# Changing an antibody against a DUF971 domain protein

The target is a DUF971 domain-containing protein from Chloroflexota.

Target sequence: MNNLTPAQKTPQNIEVDIRQREVRITWQDGVQHTFTFDDLRRICPCAVCNELRRSDDPLRILTPDQQVVNADLLPARPVEMVGNYGLQFFWQDGHNSGIYAFDYLRQMGDGQETG

Starting antibody Fv, with each chain numbered sequentially: VH: QVQLQESGPGLVKPSQTLSLTCSFSGFSLDILGVGVGWIRQPSGKGLEWLAHIEYNDKKHYNPSLKSRLTISKDTSKNQVSLKITSVTAADTAVYFCARINTLPQTINSWGQGTLVTVSS VL: DIQMTQSTSSLSASVGDRVTITCRASQSIGNNLNWYQQKPGKAVKLLIYWASSLESGVPSRFSGSGSGTDYTLTISSLQQEDFATYFCQQGFTYVGTFGQGTKLEIK

Predicted starting complex, target first:
């Protein structure tokens, strides 16, 4: 799917469950997606994370904040809205540079269902 | 299903403290993206958002009333309480408890409201 | 403090009419504008969020538009059940503010 309608990429409700370690998004078209914290951390769209995903160098040494295992969000400030177009997540390892646009999140969620 | 029910004194004398309790069911106040709050409506007038509380005990108060308002929660009882100090006739209104969606910000479920009259 | 103004307090219209209700913010609110319907004896109902996004279960005859400081709610073909008071509310600040309301009377 190359073109999302506004209803497919407009959130109706976003819930962050710290205890279950998941983010649940209900879209305006009625579709629901659940992202685990680990899934969200892996798909972080920031430049550093994108560069790491594209690297084919097996000897590359990752810094501690690039070695994501059992990702957790800050309980007091786990997520903020960026305008009306995306989310910023605040990870306990200090990583917070990724802006997850709603169309990106919808595409990632749809990709989970086709698996 | 989401349900919210207000409980209050009905009648309060001027200068006293008004205490309201909201009992809710069908959702949890221990998840970010959800809050519970209070909106009031004087007879024949508009709506005024008073306060709401989130899962992490973060509290948001109407700036014009902040010095008189205290909101608190008891998550084990699914209750949220509001206190308004030093009431006057201007505080006579229907008081609504509501579920607040914070992402995006909406007031997506409202209680039936409870009338509070401030009269000597 | 963001003031929301609904300049029309009461509006009369007939079934089938196209009705437009306006709302102005005292400053730009970045499309963080919600619309609510209040009927006597019923719970207040969210209709529109983010200026133009229709809430689930709301009939498609309702629509919202606008940006910056100026927003409108439109009912494309008024029905008998649409007799109500309509409020705009800015969601830009943590504690939002409401317009004064527009009472829609069917006549």
């Amino acid at each position: 799917m190359n073109n999302l309608t506004p209803a497919q990429k407009t959130p109706q409700n976003i819930e962050v469950d710290i205890r279950q370690r998941e983010v649940r998004i209900t879209w305006q078209d009625g579709v629901q997606h659940t992202f685990t914290f680990d899934d969200l951390r892996r798909i972080c769209p920031c430049a550093v994370c994108n560069e790491l995903r594209r690297s084919d160098d097996p000897l590359r040494i990752l810094t501690p904040d690039q070695q994501v295992v059992n990702a957790d969000l800050l309980p007091a400030r786990p997520v903020e809205m960026v305008g009306n177009y995306g989310l910023q997540f605040f990870w306990q390892d200090g990583h917070n540079s990724g802006i997850y646009a709603f169309d990106y999140l919808r595409q990632m969620g749809d990709g989970q269902e086709t698996g | 299903q989401v349900q919210l029910q207000e409980s209050g004194p009905g009648l309060v004398k001027p200068s006293q403290t008004l205490s309201l309790t909201c009992s809710f069911s069908g959702f949890s106040l221990d998840i970010l993206g959800v809050g519970v709050g209070w909106i009031r409506q004087p007879s024949g007038k508009g709506l005024e958002w008073l306060a709401h509380i989130e899962y992490n005990d973060k509290k948001h108060y109407n700036p014009s009333l902040k010095s008189r308002l205290t909101i608190s929660k008891d998550t084990s009882k699914n209750q949220v309480s509001l206190k308004i100090t030093s009431v006057t006739a201007a505080d006579t209104a229907v008081y609504f408890c509501a579920r607040i969606n914070t992402l995006p910000q909406t007031i997506n479920s409202w209680g039936q409201g409870t009338l509070v009259t401030v009269s000597s | 403090d963001i003031q929301m103004t609904q300049s029309t307090s009461s509006l009369s219209a007939s079934v089938g009419d196209r009705v437009t209700i306006t709302c102005r913010a005292s400053q730009s609110i970045g499309n963080n504008l919600n619309w609510y319907q209040q009927k006597p004896g019923k719970a207040v109902k969210l209709l529109i969020y983010w200026a133009s996004s229709l809430e689930s279960g709301v009939p498609s005859r309702f629509s919202g538009s606008g940006s910056g400081t100026d927003y409108t709610l439109t009912i494309s073909s008024l029905q008998q059940e649409d007799f109500a008071t309509y409020f705009c509310q800015q969601g830009f600040t943590y504690v939002g503010t409401f317009g004064q309301g527009t009472k829609l009377e069917i006549k």

All structures and binding effects here are computed, so however reasonable they look, they are predictions rather than measurements.

## Heavy Arg99 to Leu and light Leu54 to Asp

What happens when one charge is removed and another added? The pair is predicted to weaken binding greatly. In the starting design, heavy Arg99 in CDR-H3 forms a salt bridge with target Glu15, and the backbone of light Leu54 in CDR-L2 hydrogen bonds to target Gln28. The variant has no reliable binding arrangement. Leucine cannot balance glutamate's charge, which is a likely cost, but the new aspartate may share the blame.

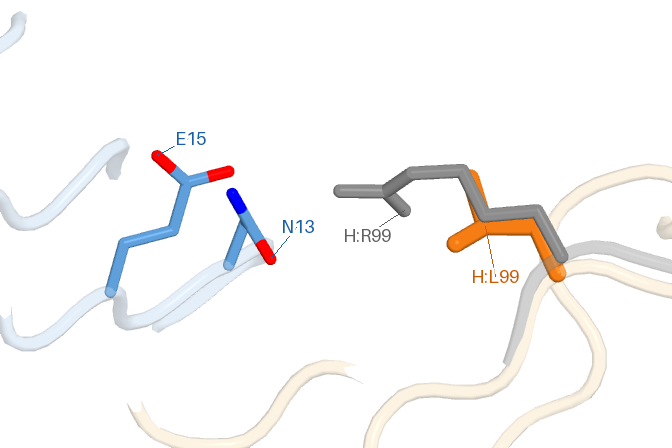
Heavy Arg99 to Leu on the earlier pose, with the old side chain gray, the new one orange, and target Asn13 and Glu15 blue. Only one of the repeated predictions is pictured each time, with dashes for its possible hydrogen bonds; the discussion ignores those that don't recur across predictions.

## Light Tyr49 to Thr and light Trp50 to Val

Can small branched side chains replace two aromatic ones? This variant ranks far lower than the start. Light Tyr49, a framework residue, lies against target Thr10, Pro11 and Gln12 and hydrogen bonds to the Pro11 backbone. Light Trp50 in CDR-L2 covers target Thr10, Pro11, Met81, Asn84 and Phe102. With both replaced, the antibody's placement becomes uncertain. Flat rings fit well against proline, and threonine and valine probably cannot span the same surface.

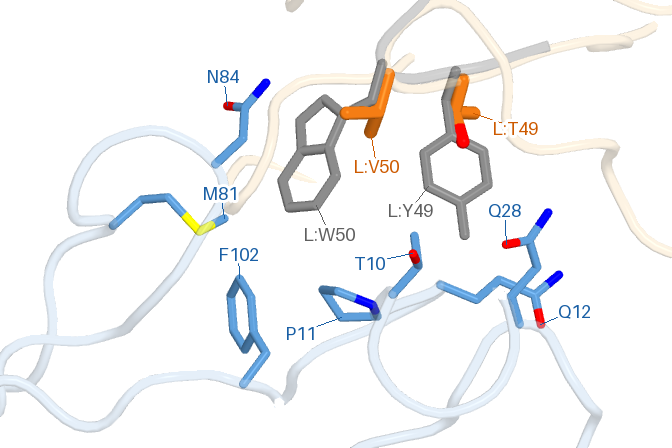
Light Tyr49 to Thr and Trp50 to Val on the earlier pose, near target Thr10, Pro11, Gln12 and Met81.

## Light Glu55 to Gln

What does trading an acid for its amide do in CDR-L2? It is expected to enhance affinity greatly, and this variant becomes the best design so far. Light Glu55 hydrogen bonds to target Gln12, whereas glutamine rests against it. The backbone of light Ser56 gains a hydrogen bond to that same target residue, and heavy Tyr55 gains contact with target Ile18. A neutral amide is easier to bury than a carboxylate, which may suit this uncharged polar spot.

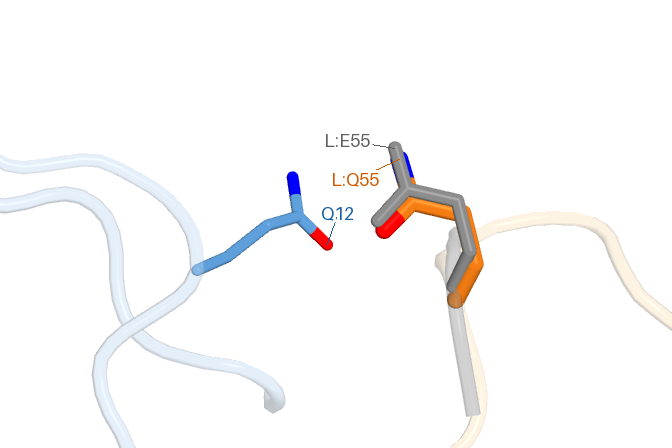
Light Glu55 to Gln beside target Gln12.

## Heavy Asp30 to Gly and light Ser53 to Asp

With light Gln55 carried forward, how do two peripheral changes fare? They are predicted to be very harmful. At this stage heavy Asp30 in CDR-H1 has no consistent target contact, and light Ser53 in CDR-L2 only grazes target Thr10 and Gln28. Such sparse contacts do not explain why the variant lacks a dependable pose. Glycine might loosen its loop, or the new charge might be poorly accommodated.

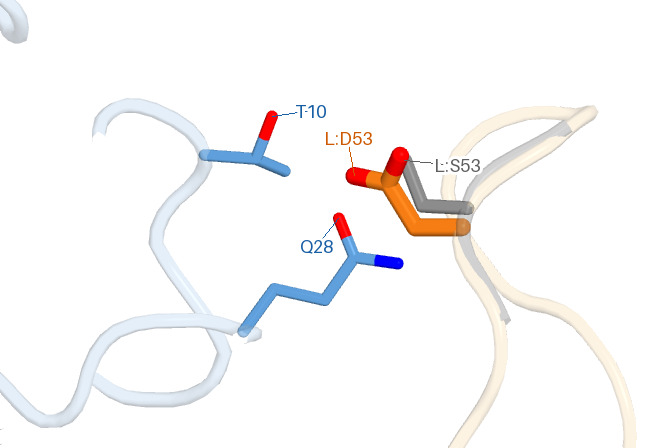
Light Ser53 to Asp on the earlier pose, with target Thr10 and Gln28.

## Heavy Leu32 to Glu and light Trp50 to Phe

What about a charge in CDR-H1 and a smaller ring in CDR-L2? Predicted binding weakens sharply. Heavy Leu32 makes a backbone-to-backbone hydrogen bond with target Val16 and nestles against Val16 and Pro78, a nonpolar patch that seems a poor home for glutamate. Phenylalanine also offers less surface than light Trp50 to the patch around target Pro11 and Met81. Either change could explain why no convincing complex emerges.

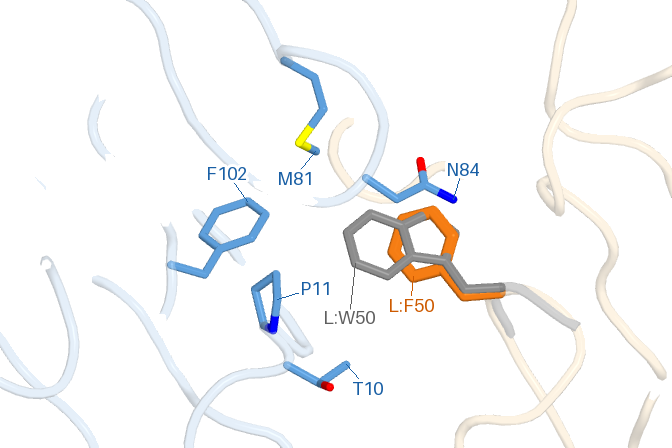
Light Trp50 to Phe on the earlier pose, with target Thr10, Pro11, Met81, Asn84 and Phe102.

## Heavy Pro104 to Gly

How does CDR-H3 respond to more flexibility? The variant ranks far below the best design so far. Heavy Pro104 sits against target Pro11, Gln12 and Met81, while the glycine version cannot be placed reliably. Glycine gives up both the nonpolar ring and its backbone restraint, and either loss could matter.

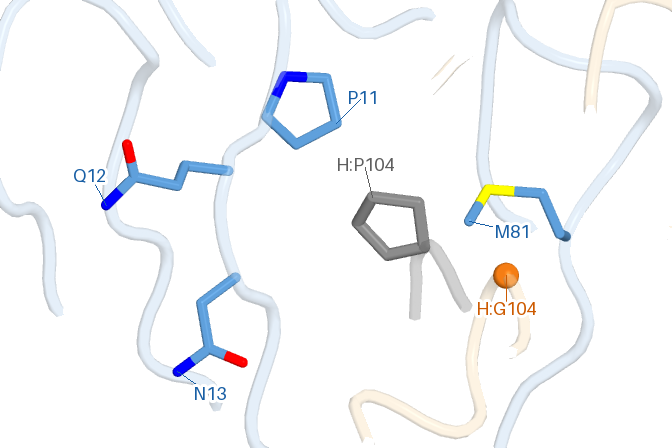
Heavy Pro104 to Gly on the earlier pose, with target Pro11, Gln12, Asn13 and Met81.

## Light Val95 to Asp

Does an acid in CDR-L3 make a difference? It is expected to reduce affinity. Neither valine nor aspartate keeps contact with the target here, yet heavy Tyr55 loses its contact with target Ile18. The effect is presumably indirect, perhaps through the way the loops support each other.

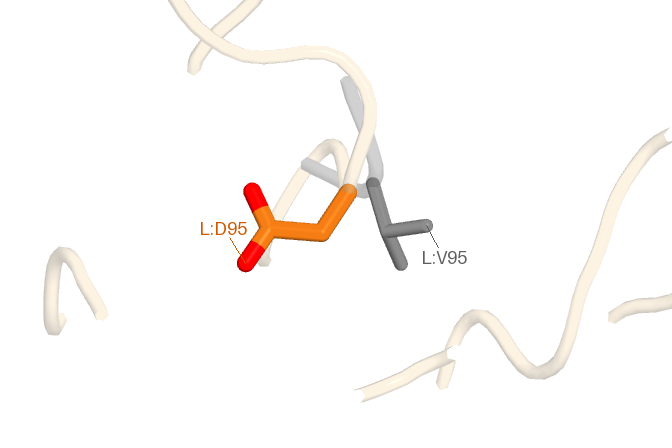
Light Val95 to Asp, with no target residue near enough to draw.

## Light Asn31 to Asp

And if an amide in CDR-L1 becomes an acid? The change is predicted to weaken binding. Both side chains only brush target Asn84, so the contacts offer no explanation. Since the shapes are similar, the added charge is the natural suspect.

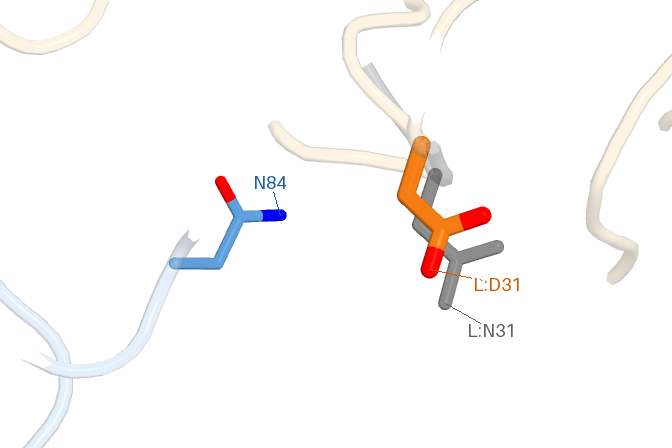
Light Asn31 to Asp beside target Asn84.

## Heavy Gly33 to Pro

What comes of stiffening CDR-H1? A large drop in affinity is expected. Heavy Gly33 lightly touches target Asn13 and Ile14, and with proline the binding mode is unresolved. Proline adds bulk, restricts the backbone and removes its NH group, which could disturb the neighboring bond between heavy Leu32 and target Val16.

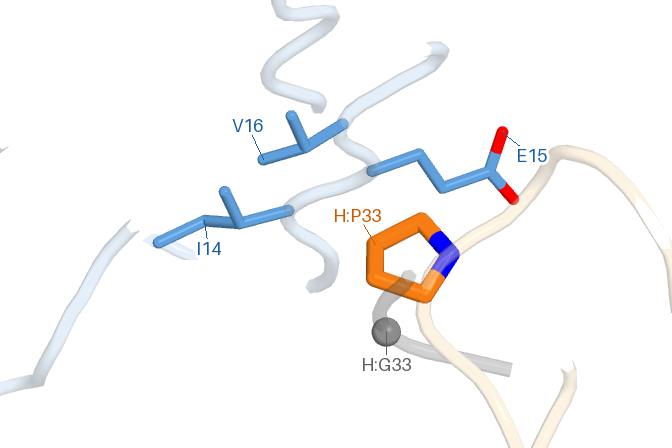
Heavy Gly33 to Pro on the earlier pose, with target Ile14, Glu15 and Val16.

## Heavy Val34 to Met and heavy Pro104 to Phe

Is there room for two larger nonpolar side chains? Together they rank far lower. Heavy Val34 in CDR-H1 leans on target Glu15, and heavy Pro104 meets target Pro11, Gln12 and Met81. The variant settles into no trustworthy pose. Crowding against the target strand is plausible, though it cannot be assigned to either change alone.

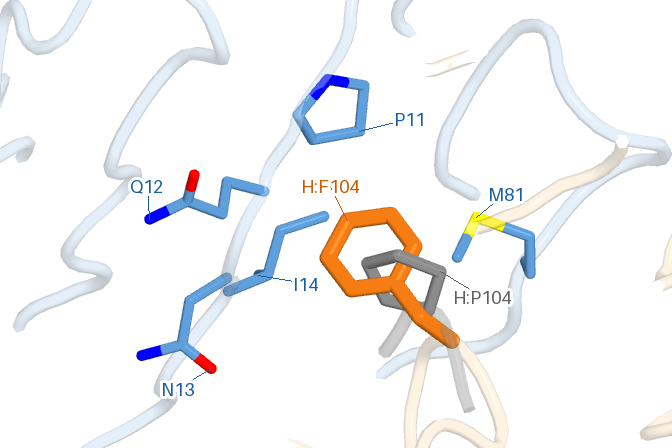
Heavy Pro104 to Phe on the earlier pose, with target Pro11 through Ile14 and Met81.

## Light Tyr49 to Arg

Can arginine stand in for the framework tyrosine? The swap is predicted to be very harmful. Tyrosine supplies a ring against target Thr10, Pro11 and Gln12, plus a hydrogen bond to the Pro11 backbone. Arginine leaves the complex ill defined. It can donate hydrogen bonds too, but a flexible, charged chain probably cannot reproduce the ring's fit.

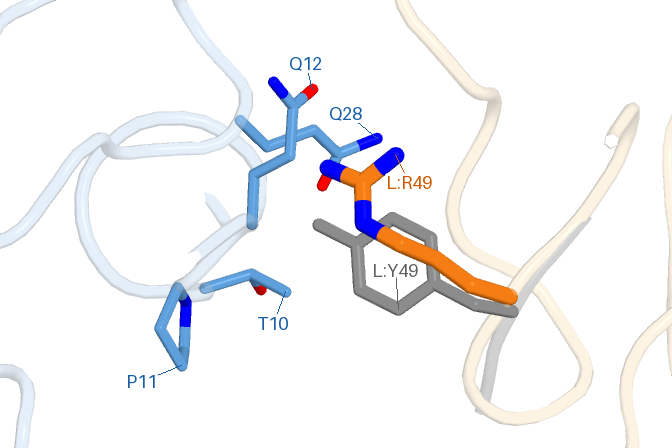
Light Tyr49 to Arg on the earlier pose, with target Thr10, Pro11, Gln12 and Gln28.

## Heavy Asp30 to Arg and light Ser53 to Phe

How do a reversed charge and an added ring fare at the edges? They are expected to reduce affinity greatly. Heavy Asp30 has no stable partner and light Ser53 just skims target Thr10 and Gln28, so lost contacts hardly explain the variant's uncertain placement. Phenylalanine may be too bulky, or arginine may be repelled by target Arg19.

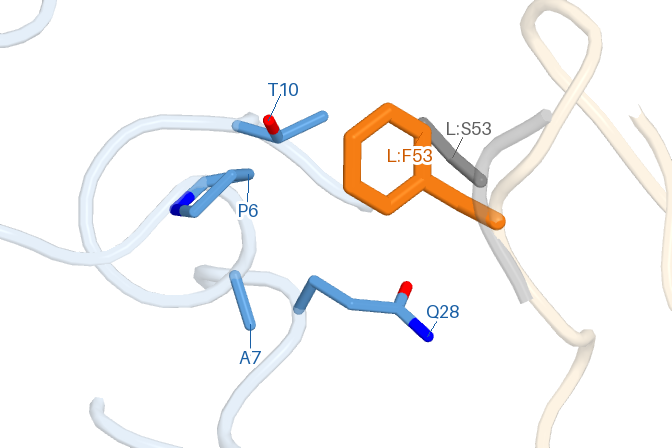
Light Ser53 to Phe with target Pro6, Ala7, Thr10 and Gln28.

## Heavy Pro104 to Leu and light Ser53 to Asn

What if these positions take leucine and asparagine? The pair is predicted to strengthen binding greatly, and both changes join light Gln55 in the best design so far. Heavy Leu104 keeps proline's contacts with target Pro11 and Gln12 but not Met81. Light Asn53 rests against target Thr10, which serine only grazes.

Elsewhere, light Asn32 gains a hydrogen bond to target Asn84 as the light Gly30 backbone loses one. Heavy Leu103 loses its backbone bond with target Ile14, and light Trp50 loses contact with target Phe102. The interface seems to resettle, perhaps because leucine frees the backbone while retaining nonpolar bulk. Neither change can be credited alone.

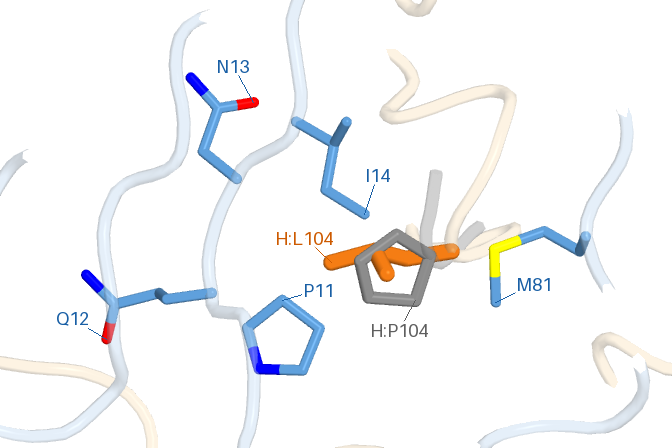
Heavy Pro104 to Leu with target Pro11 through Ile14 and Met81.

## Heavy Ile31 to Tyr and heavy Asn101 to Ala

What follows from enlarging one side chain and trimming another? The variant ranks lower than the new best design. Heavy Tyr31 in CDR-H1 contacts target Glu15 and Asp17, as isoleucine does. Heavy Asn101 in CDR-H3 hydrogen bonds to target Asn13 and the Gln12 backbone, whereas alanine scarcely reaches Asn13. The bond from light Asn32 to target Asn84 also disappears. Lost hydrogen bonds are the likeliest cause, although tyrosine's own effect is not isolated.

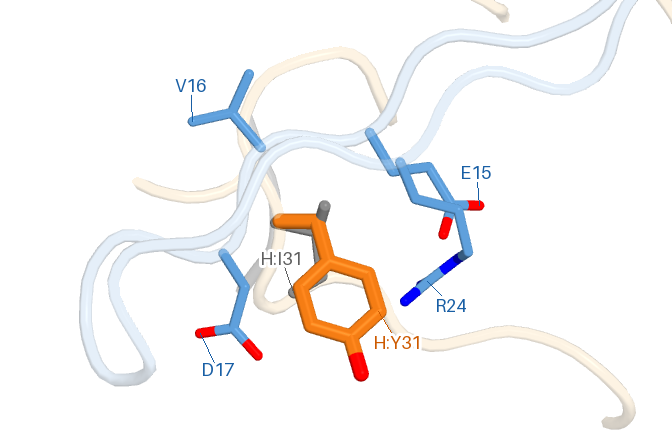
Heavy Ile31 to Tyr with target Glu15, Val16, Asp17 and Arg24.

## Light Trp50 to Glu

Can an acid take the tryptophan's place? This change is predicted to weaken binding. Tryptophan covers target Thr10, Pro11, Met81 and Asn84, and glutamate retains only Asn84. The hydrogen bond from light Asn32 to target Asn84 goes, as does a salt bridge that heavy Asp30 now makes with target Arg19 in the best design so far. A carboxylate is probably a poor match for proline and methionine.

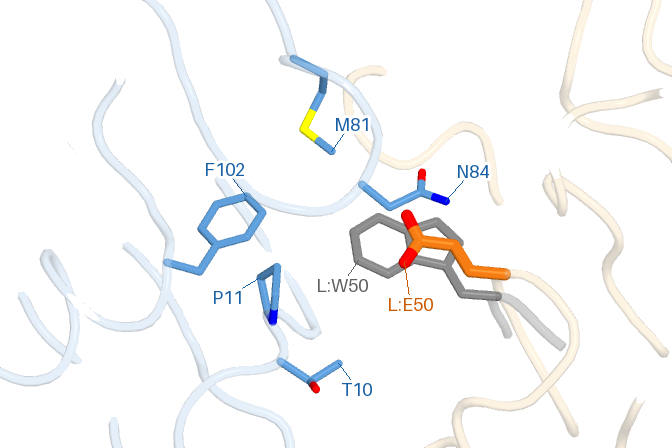
Light Trp50 to Glu with target Thr10, Pro11, Met81, Asn84 and Phe102.

## Heavy Leu32 to Tyr

How does an aromatic ring do in this CDR-H1 position? It is predicted to be harmless, ranking about the same, and leucine stays. Tyrosine preserves the backbone bond with target Val16 and the contacts with Val16, Pro78 and Val79. It adds a hydrogen bond to the backbone of target Val79, a residue heavy Leu103 now touches too. The patch appears to accept a larger side chain, but extra contacts need not improve predicted affinity.

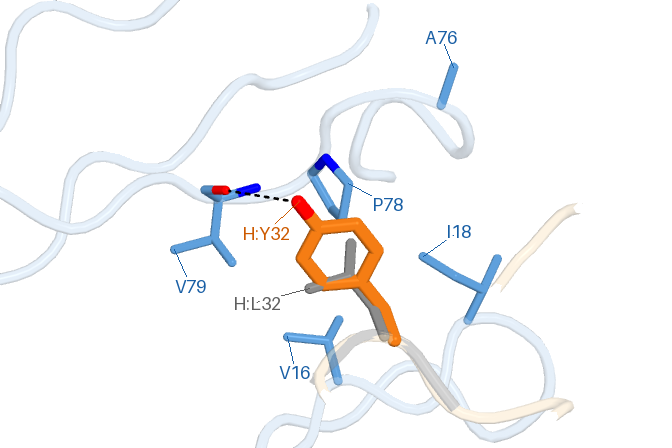
Heavy Leu32 to Tyr with target Val16, Ile18, Ala76, Pro78 and Val79.

## Heavy Leu104 to Asn

Does a polar side chain of similar size serve as well as leucine? Expected affinity falls steeply. Leucine lies against target Pro11 and Gln12, while asparagine yields no credible pose. Taken with the glycine and phenylalanine variants, this suggests a preference for moderate nonpolar bulk, though phenylalanine appears only in a pair.

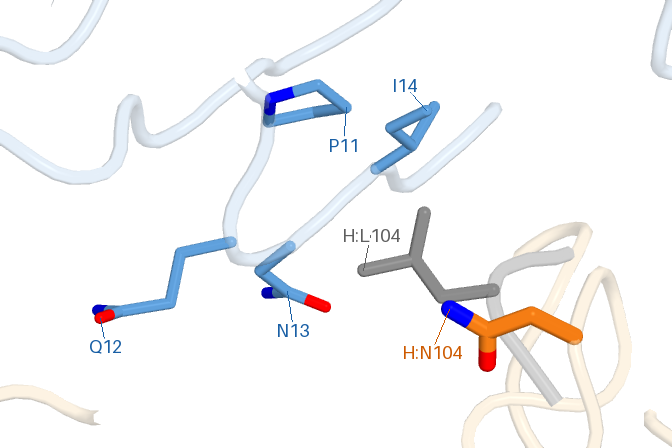
Heavy Leu104 to Asn on the earlier pose, with target Pro11, Gln12, Asn13 and Ile14.

## The final design

The overall best carries light Glu55 to Gln, light Ser53 to Asn and heavy Pro104 to Leu. It ranks far higher than the start, and its interface is predicted with confidence.

Final sequences: VH: QVQLQESGPGLVKPSQTLSLTCSFSGFSLDILGVGVGWIRQPSGKGLEWLAHIEYNDKKHYNPSLKSRLTISKDTSKNQVSLKITSVTAADTAVYFCARINTLLQTINSWGQGTLVTVSS VL: DIQMTQSTSSLSASVGDRVTITCRASQSIGNNLNWYQQKPGKAVKLLIYWASNLQSGVPSRFSGSGSGTDYTLTISSLQQEDFATYFCQQGFTYVGTFGQGTKLEIK

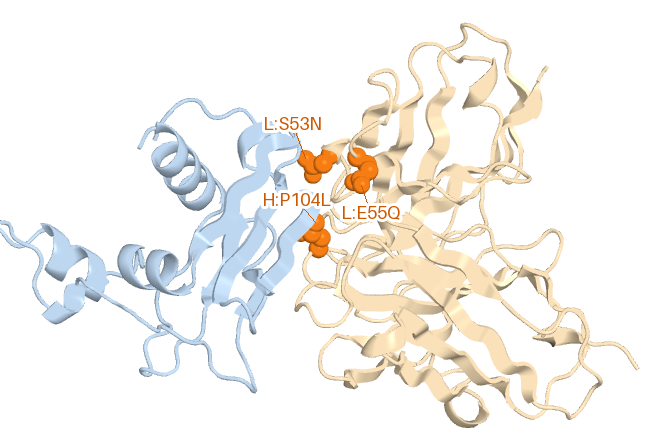
The final complex, with the target pale blue, the antibody pale orange and the changed side chains as orange spheres.

## What this target wants from a binder

On the light chain, the predictions favor broad aromatic side chains, Tyr49 and Trp50, over the region around target Pro11. Beside them they favor neutral amides: light Gln55 against target Gln12 and, as part of a paired change, light Asn53 against target Thr10.

On the heavy chain, they favor a medium nonpolar residue at 104, leucine or tyrosine at 32 against target Val16, Pro78 and Val79, and glycine over proline at 33. Heavy Arg99, paired with target Glu15, and heavy Asn101, bonded to target Gln12 and Asn13, look worth keeping, as does heavy Asp30 opposite target Arg19, although each is changed only alongside another residue.

The predictions disfavor replacing the light chain aromatics and putting glycine or asparagine at heavy 104. Acids in the light chain loops also call for caution: every variant that adds one ranks lower, while neutralizing light Glu55 brings a large predicted gain.